The target is (-)-trans-carveol dehydrogenase from Fusarium beomiforme.

Target sequence: MEPSSQNLDINLKGVINTSTLAIHHLRQQAEGGSIVITGSATGLQRFRAVDYATAKHGVLGFGRGLVPLLEDARLPIRVNTLAPSWTESNVLPSLKSLLNAINIEVQPASIVARCAAYLMANTTMNGQVVHVQRGKYAEVDKAVLLPAYRKIKGDDYPSEDEVFERLAAAAA

Starting minibinder sequence: MSKDDLDFDDLDDEDDEEEEIIEKFADLILNFLSSNGSSSVVFVYNKKDKTVTILSSDDDGEFIVKKV

The two are predicted to dock like this:
Amino acid sequence: MEPSSQNLDINLKGVINTSTLAIHHLRQQAEGGSIVITGSATGLQRFRAVDYATAKHGVLGFGRGLVPLLEDARLPIRVNTLAPSWTESNVLPSLKSLLNAINIEVQPASIVARCAAYLMANTTMNGQVVHVQRGKYAEVDKAVLLPAYRKIKGDDYPSEDEVFERLAAAAA
Amino acid sequence: MSKDDLDFDDLDDEDDEEEEIIEKFADLILNFLSSNGSSSVVFVYNKKDKTVTILSSDDDGEFIVKKV
């Protein structure tokens, strides 16, 4: 089935490849830097464009996984991820008209751009997954997703950090 | 009000240099997003030279690199 591979190749693999390139360059310097990955709110929800939603779920998983990976490597590289809702762009101008016709508000790109700039420049921001909708910015990984999984997993089973520490110790 | 919400007014205790950087980057990012959309875009801040690089791929799989 070929229709789903285009979204994976462009939307997911594109993010992986560009982020890997960025990390390669940033790690060459002691100052490091930061990376802001453009995901989507469709990576947080059920969505009927299944191949697009699959790619966007993968982008969120990639960005979230980079955080402990870079921290364990002790690299001075921050990673934050955007998860915008419906956003205006000149690439698909008819989309705004269609959504407005069914009473769905489409946010201006400036809302998303400002959030990206904030995450890039603010040195206290690392590992944020920020849902961006109509001027509201909500961190959802540390505040929602991680606690939800901890509740499902339970306290009497080792955390993934603990498992990783045991594996690293066993390999030494 | 949830503790989870980001509030850009919380930057008010930052110096003027950081605020100026944020405004410059926001304008540049806006220009790119308006013209190219947000599919597969990664924004890269180089802390050593204080530049922004915008990385994305087009529909043909080619990388678009813009450095500011």
């Amino acid at each position: 089935m070929e229709p789903s591979s285009q979204n994976l190749d462009i939307n997911l693999k594109g993010v992986i490849n560009t982020s890997t390139l960025a990390i390669h360059h940033l790690r060459q310097q002691a100052e490091g830097g930061s990376i802001v990955i453009t995901g989507s709110a469709t990576g947080l929800q059920r969505f009927r464009a299944v191949d697009y939603a699959t790619a966007k779920h993968g982008v969120l998983g990639f960005g979230r996984g980079l955080v402990p990976l870079l921290e364990d490597a002790r690299l001075p590289i921050r990673v934050n991820t955007l998860a915008p809702s419906w956003t205006e762009s000149n690439v698909l101008p008819s989309l705004k008209s269609l959504l407005n016709a069914i009473n769905i508000e489409v946010q201006p790109a400036s809302i998303v751009a400002r959030c990206a700039a904030y995450l890039m420049a603010n040195t206290t921001m690392n590992g944020q997954v920020v849902h961006v909708q109509r001027g509201k910015y909500a961190e959802v990984d540390k505040a929602v997703l991680l606690p939800a999984y901890r509740k499902i997993k339970g306290d009497d089973y080792p955390s993934e950090d603990e498992v990783f520490e045991r594996l690293a110790a066993a390999a030494a | 009000m949830s503790k989870d919400d980001l509030d850009f007014d919380d930057l008010d205790d930052e110096d003027d240099e950081e605020e100026e950087i944020i405004e410059k980057f926001a304008d540049l990012i806006l220009n790119f997003l308006s013209s190219n959309g947000s599919s597969s875009v990664v924004f890269v801040y180089n802390k050593k030279d204080k530049t922004v690089t915008i990385l994305s791929s087009d529909d043909d799989g080619e990388f678009i690199v813009k450095k500011v």

All structures and binding changes described here are computed predictions, and none has been confirmed by measurement.

## Mutant 1: D7E+F25L+F63V

D7E+F25L+F63V, when placed in the starting design, our initial template, leaves predicted binding where it was. The smaller L25 keeps target A117 but loses M120, and V63 keeps target T18 but loses N17. E7 only grazes the target. Salt bridges from binder E19 and E23 to target R114 appear and may offset the losses.

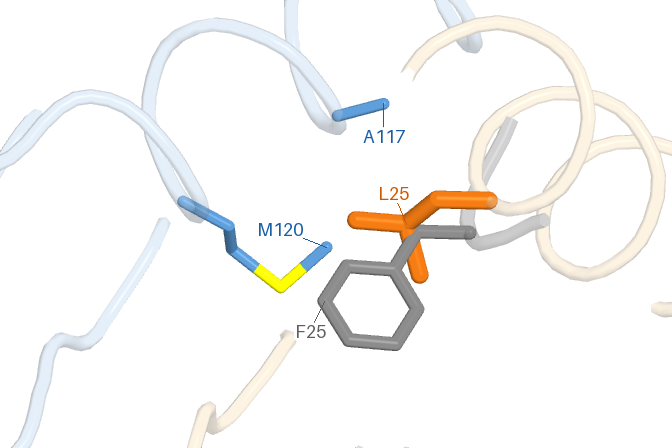
F25L beside target A117 and M120, with the old side chain gray, the new one orange and target residues blue. The close-ups each come from a single predicted structure, whose polar contacts are dashed; a bond that most other predictions lack is treated as absent in the text.

## Mutant 2: F43M+K47S+L55M

After F43M+K47S+L55M, the binder is expected to hold the target about as tightly as the template does. M43 covers target V36, A116 and M120 as phenylalanine did, and M55 still meets target T18. S47 retains the backbone hydrogen bond to target G32, which needs no particular side chain.

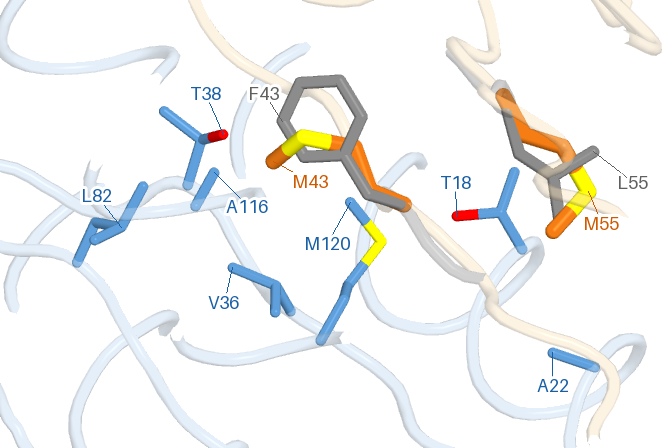
F43M and L55M with target T18, V36, A116 and M120.

## Mutant 3: I22A+L33I+V41L

I22A+L33I+V41L probably leaves the binder attached just as tightly in the model. A22 only brushes target A117 and A121, and I33 withdraws from target V112 and A113, while L41 preserves the backbone bonds to target T38. The contacts do not explain why this thinner packing costs nothing evident.

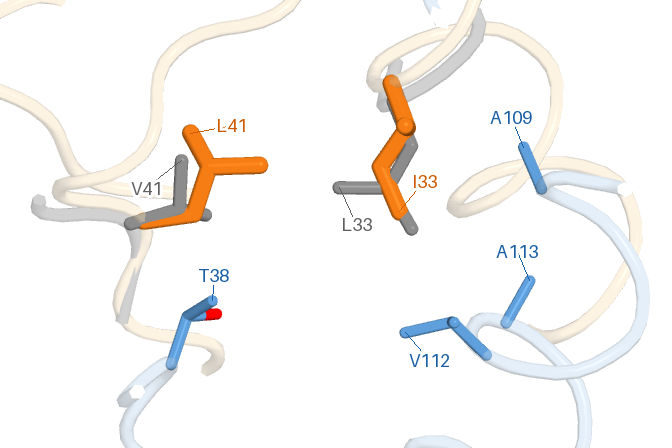
V41L and L33I with target T38, A109, V112 and A113.

## Mutant 4: L33Q+V42A+L55M

As for L33Q+V42A+L55M, predicted binding ends up worse. Polar Q33 gives up leucine's close fit against target V112 and A113, and A42 is too short to fill valine's place against target V15 and T18. M55 adds target A22 and was tolerated in mutant 2, so suspicion falls on the other two replacements, though neither is isolated.

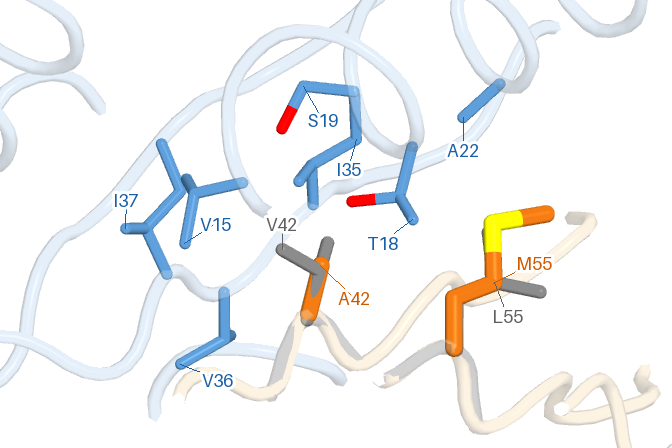
V42A and L55M with target V15, T18, S19 and A22.

## Mutant 5: S38Y+N46R+F63Y

Placed in the template, S38Y+N46R+F63Y produces no clear shift in computed binding. Y38 lies against target T38 and T87, where serine made little contact, and Y63 adds a hydrogen bond to target N17. R46 still reaches target Q29 but loses asparagine's hydrogen bond there and its contact with L26. Gains and losses may cancel.

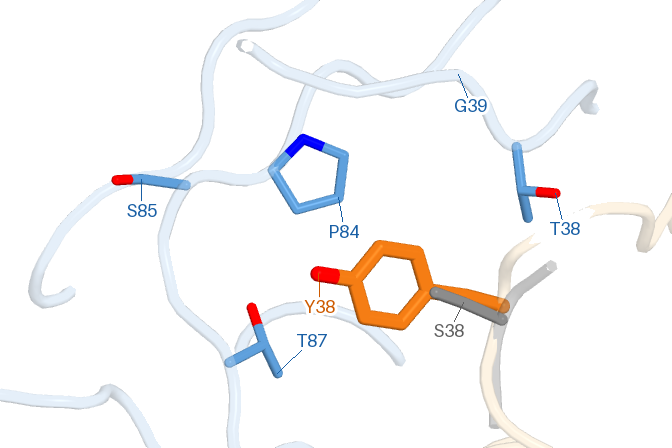
S38Y with target T38, P84 and T87.

## Mutant 6: A26P+S39T+V42I

After A26P+S39T+V42I, the modelled grip is about as tight as the template's. The larger I42 trades target V15 for S19, I35 and I37 while keeping T18, so this site appears to have room for another methyl group. P26 settles against target A117, but T39 drops serine's hydrogen bond to target N11, and binder F25 loses its packing.

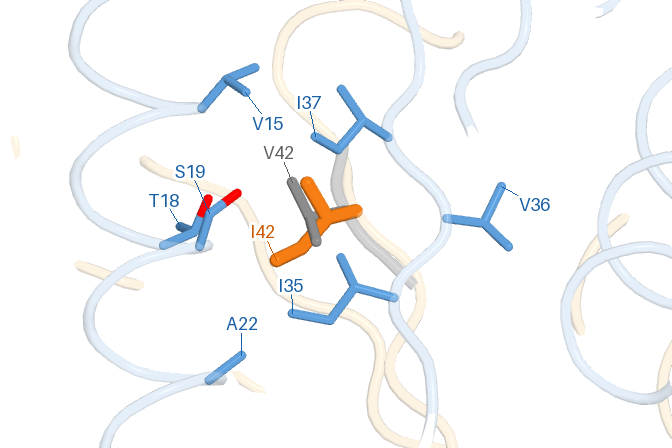
V42I with target V15, T18, S19, I35 and I37.

## Mutant 7: D5P+S35G+K47L

D5P+S35G+K47L probably leaves predicted affinity unchanged. Binder D5 and S35 only skimmed the target, and their replacements make no lasting contact. L47 keeps the contact with target E31 and the backbone bond to G32, as serine did, suggesting that lysine's charge matters little here.

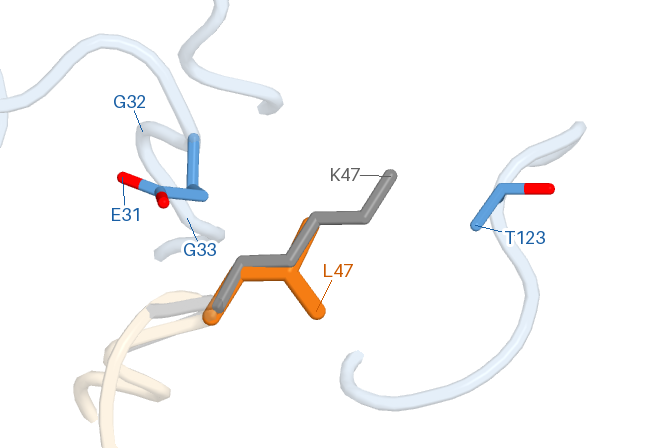
K47L with target E31 and G32.

## Mutant 8: F43I

With F43I alone, the binder ends up with better predicted binding, and this mutant becomes the template. I43 keeps the backbone bond to target V36 and the packing against V36 and M120, but no longer reaches A116. Isoleucine branches at its beta carbon and favors strands, so it may steady this pairing with the target. Elsewhere, binder E18 gains a hydrogen bond to target N122 and binder I21 meets A121, while a few other contacts lapse.

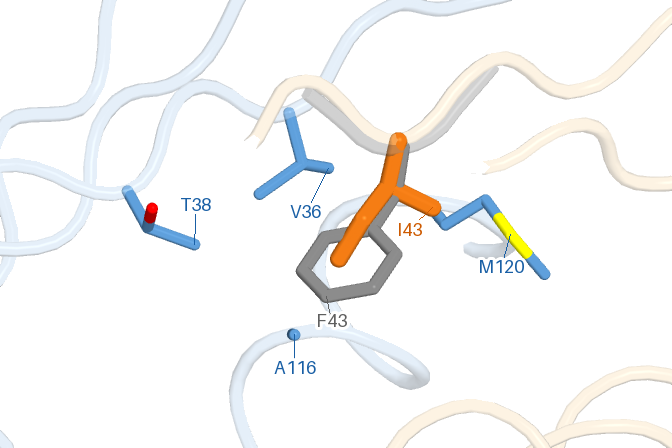
F43I with target V36, A116 and M120.

## Mutant 9: I29T

I29T, when placed in the template, shifts predicted binding unfavorably. Binder I29 rests on target A113 and A117, a nonpolar helix face, whereas T29 makes no persistent contact. Threonine is shorter and brings a hydroxyl to a surface with little to offer it, which plausibly explains the loss. The bond from binder E18 to target N122 also disappears.

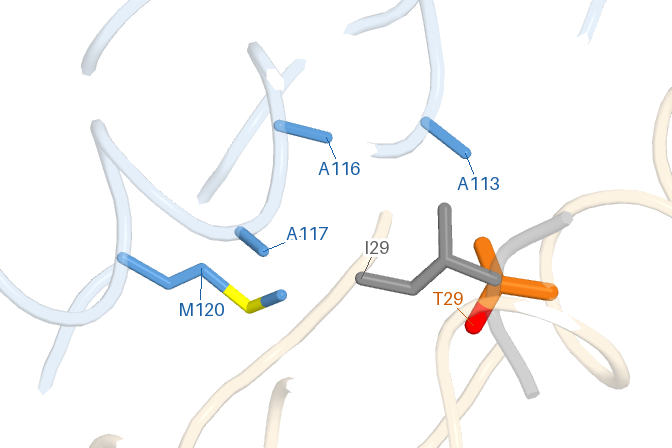
I29T with target A113, A116, A117 and M120.

## Mutant 10: L6F+F8Y+E18L

After L6F+F8Y+E18L, the binder is predicted to hold on about as tightly as the template. F6 reaches target Y118, M125 and Y137, where leucine had no stable partner in this template, and Y8 moves from target Y137 to Y118. L18 stays against target A121 and N122 but cannot form glutamate's hydrogen bond, perhaps offsetting the added aromatic contact.

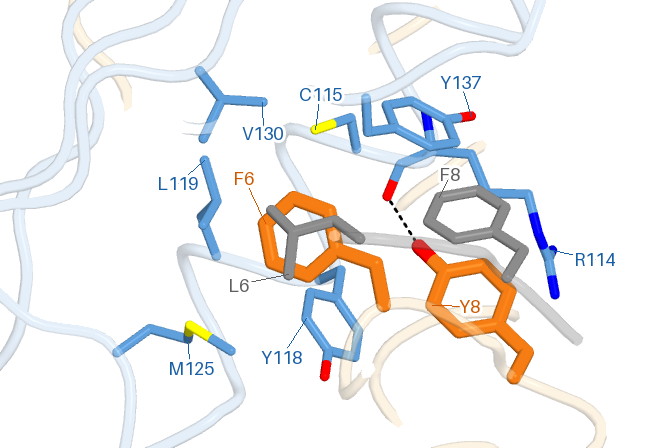
L6F and F8Y with target Y118, M125 and Y137.

## Mutant 11: L6F+S38V+S40G

L6F+S38V+S40G probably leaves the binder attached more tightly, by prediction, and all three replacements enter the template. F6 now lies against target Y118, V130 and Y137. V38 exchanges a backbone bond to target K56 for one to T38 and adds nonpolar contact with T87 and A109. G40 gives up serine's bonds to target N11 and K56 and pairs backbone to backbone with T38. Losing that side chain may let the strands sit closer, but the credit cannot be divided among the three.

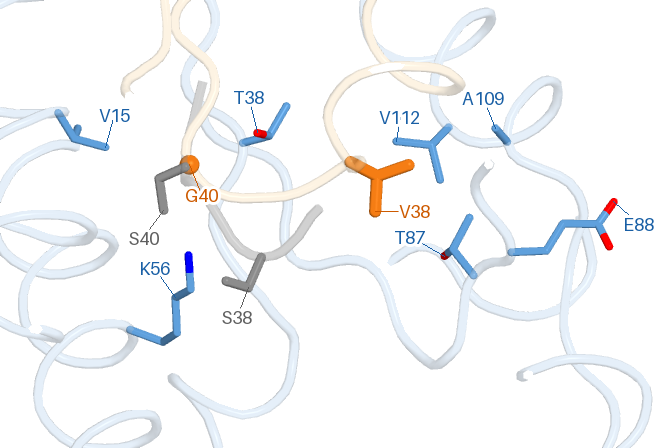
S40G and S38V with target T38, K56, T87 and A109.

## Mutant 12: F8Y

As for F8Y, the binder is expected to bind about as well as before. Binder F8 touches target R114, C115, Y118 and Y137, while Y8 holds none of them consistently. That so much contact can vanish without consequence suggests this patch contributes little.

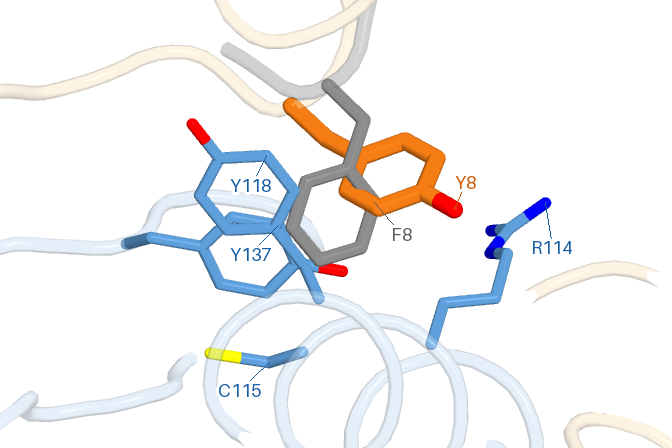
F8Y with target R114, C115, Y118 and Y137.

## Mutant 13: I29L

Placing I29L in the template weakens computed binding. L29 keeps target A117 but exchanges A113 and M120 for A116, and binder L30, V38 and V41 each lose a contact. Leucine is as large and as nonpolar as isoleucine, so together with I29T this suggests that the site depends on shape as well as hydrophobicity.

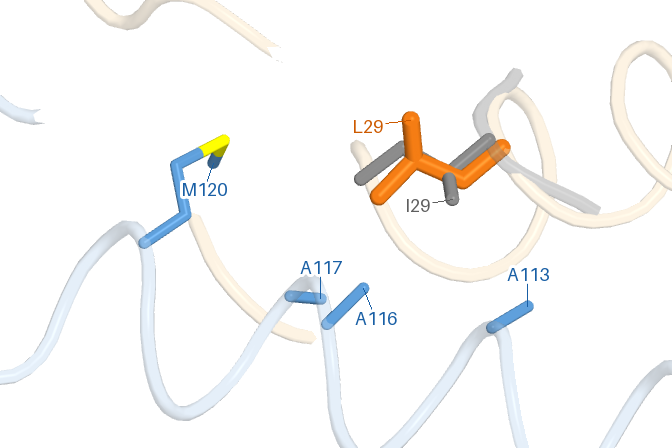
I29L with target A113, A116, A117 and M120.

## Mutant 14: D12N

After D12N, the predicted hold on the target matches the template's. Neither aspartate nor asparagine at this binder loop position keeps any regular contact with the target, so removing the charge presumably has little to act on.

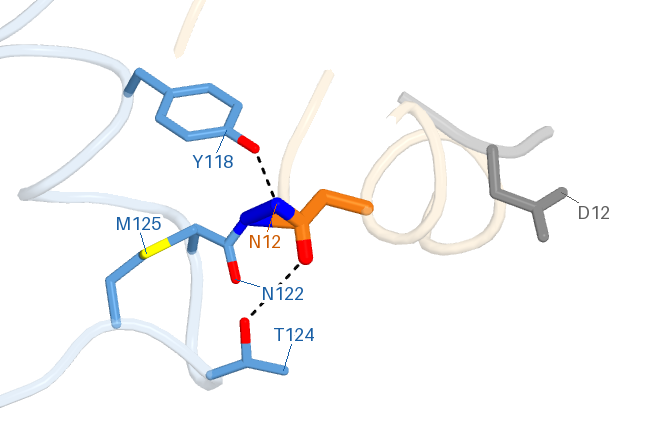
D12N near target Y118 and N122, with the old binder laid onto the new pose.

## Mutant 15: V38L+Y45N+K48Y

V38L+Y45N+K48Y probably leaves the binder much less tightly bound in the model. L38 keeps target T38 and T87 but shifts from A109 to V112. N45 retains the backbone bond to target S34 and adds a hydrogen bond to the M120 backbone, yet puts a small polar group where a ring met that methionine. Y48 keeps target E31 and loses Q29. Binder E18, I21 and I22 all leave target A121, hinting that the binder's helix has shifted, though no single replacement can be blamed.

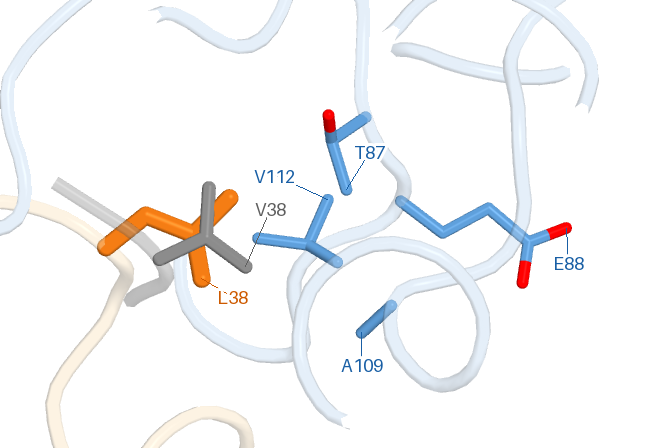
V38L with target T87, A109 and V112.

## Mutant 16: L11E+G37M+N46H

With L11E+G37M+N46H, the binder ends up worse in predicted binding. Charged E11 abandons leucine's contact with target Y118. H46 keeps target L26 and adds H25 but loses the hydrogen bond to Q29. M37 reaches target P84, while neighboring binder V38 loses its backbone bond to T38. Mutant 5 lost the Q29 bond without penalty, so the other changes may matter more.

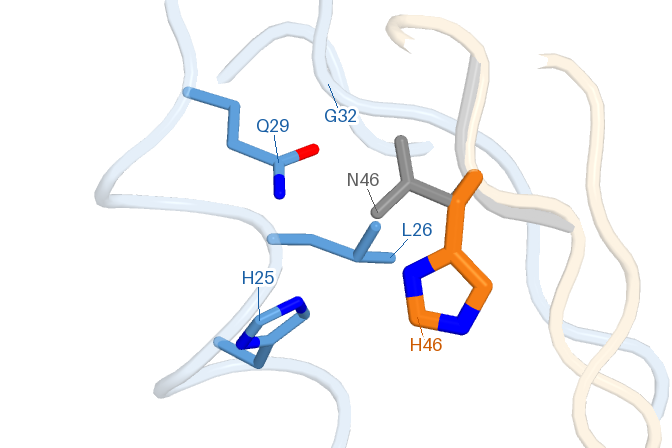
N46H with target H25, L26 and Q29.

## Mutant 17: I22V+L30A+S35K

I22V+L30A+S35K, when placed in the template, shifts predicted binding favorably and is carried forward. V22 keeps only target A117, releasing Y118 and A121, and A30 keeps only target S110, releasing A109 and A113. K35, like serine, merely brushes target N90 and V91. The contacts do not explain the gain. Smaller side chains might let the helix seat more comfortably, and alanine and lysine both suit helices.

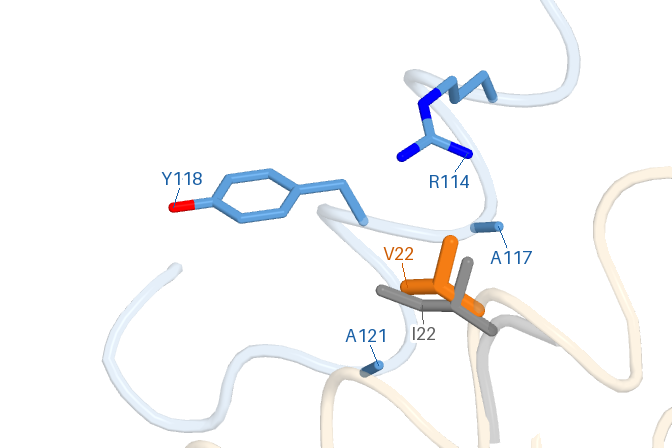
I22V with target A117, Y118 and A121.

## Mutant 18: I21V+I43L+G61S

After I21V+I43L+G61S, the binder is expected to hold the target more loosely than the template does. V21 still meets target A121, and S61, like glycine, has almost no part in the interface. L43 keeps the backbone bond to target V36 and adds side-chain contact there, but binder V41 loses its packing against target T38. A preference for beta branching at position 43 would fit both this and the earlier variants, although I43L is not tested alone.

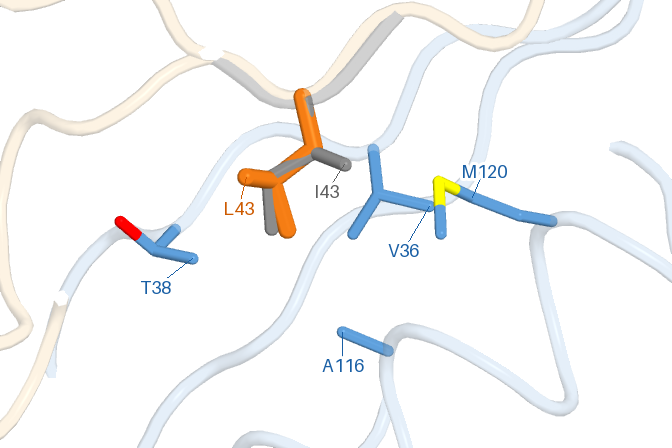
I43L with target V36, T38, A116 and M120.

## What the target wants

The best design is mutant 17, which carries L6F+I22V+L30A+S35K+S38V+S40G+F43I. It is predicted to bind far better than the starting design, with a confidently modelled interface.

Final sequence: MSKDDFDFDDLDDEDDEEEEIVEKFADLIANFLSKNGVSGVVIVYNKKDKTVTILSSDDDGEFIVKKV

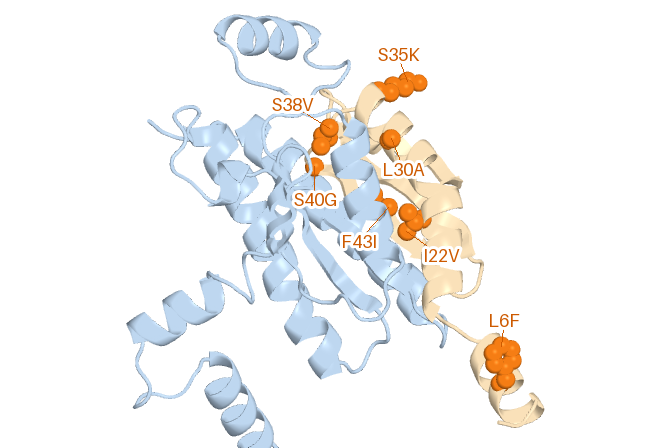
The final complex, with the target pale blue, the binder pale orange and side chains that differ from the start as orange spheres.

The predictions favor a binder strand, residues 40 to 45, whose backbone pairs with target T38, V36 and S34. Along it they favor isoleucine at 43, the only replacement to improve predicted binding on its own, and valine or isoleucine at 42 against target T18. Binder V44 against target A22 and L26, and Y45 against M120, are worth retaining. Valine at 38 and glycine at 40 are favored as part of a group with F6, which makes no sustained contact in the final model.

The other main element is the binder helix that covers target A113, A117 and A121. Here the predictions favor isoleucine at 29, a nonpolar residue at 33 and, as a set with K35, small side chains at 22 and 30. Binder E18 supplies a hydrogen bond to target N122, while positions 8, 12, 47 and 63 appear tolerant of the replacements tried.

The predictions argue against threonine or leucine at binder position 29 and, most strongly, against V38L+Y45N+K48Y. L33Q+V42A, L11E+G37M+N46H and I43L also warrant caution, on evidence from combined replacements only. Overall, the models favor intact strand pairing and well-fitting nonpolar side chains over added bulk.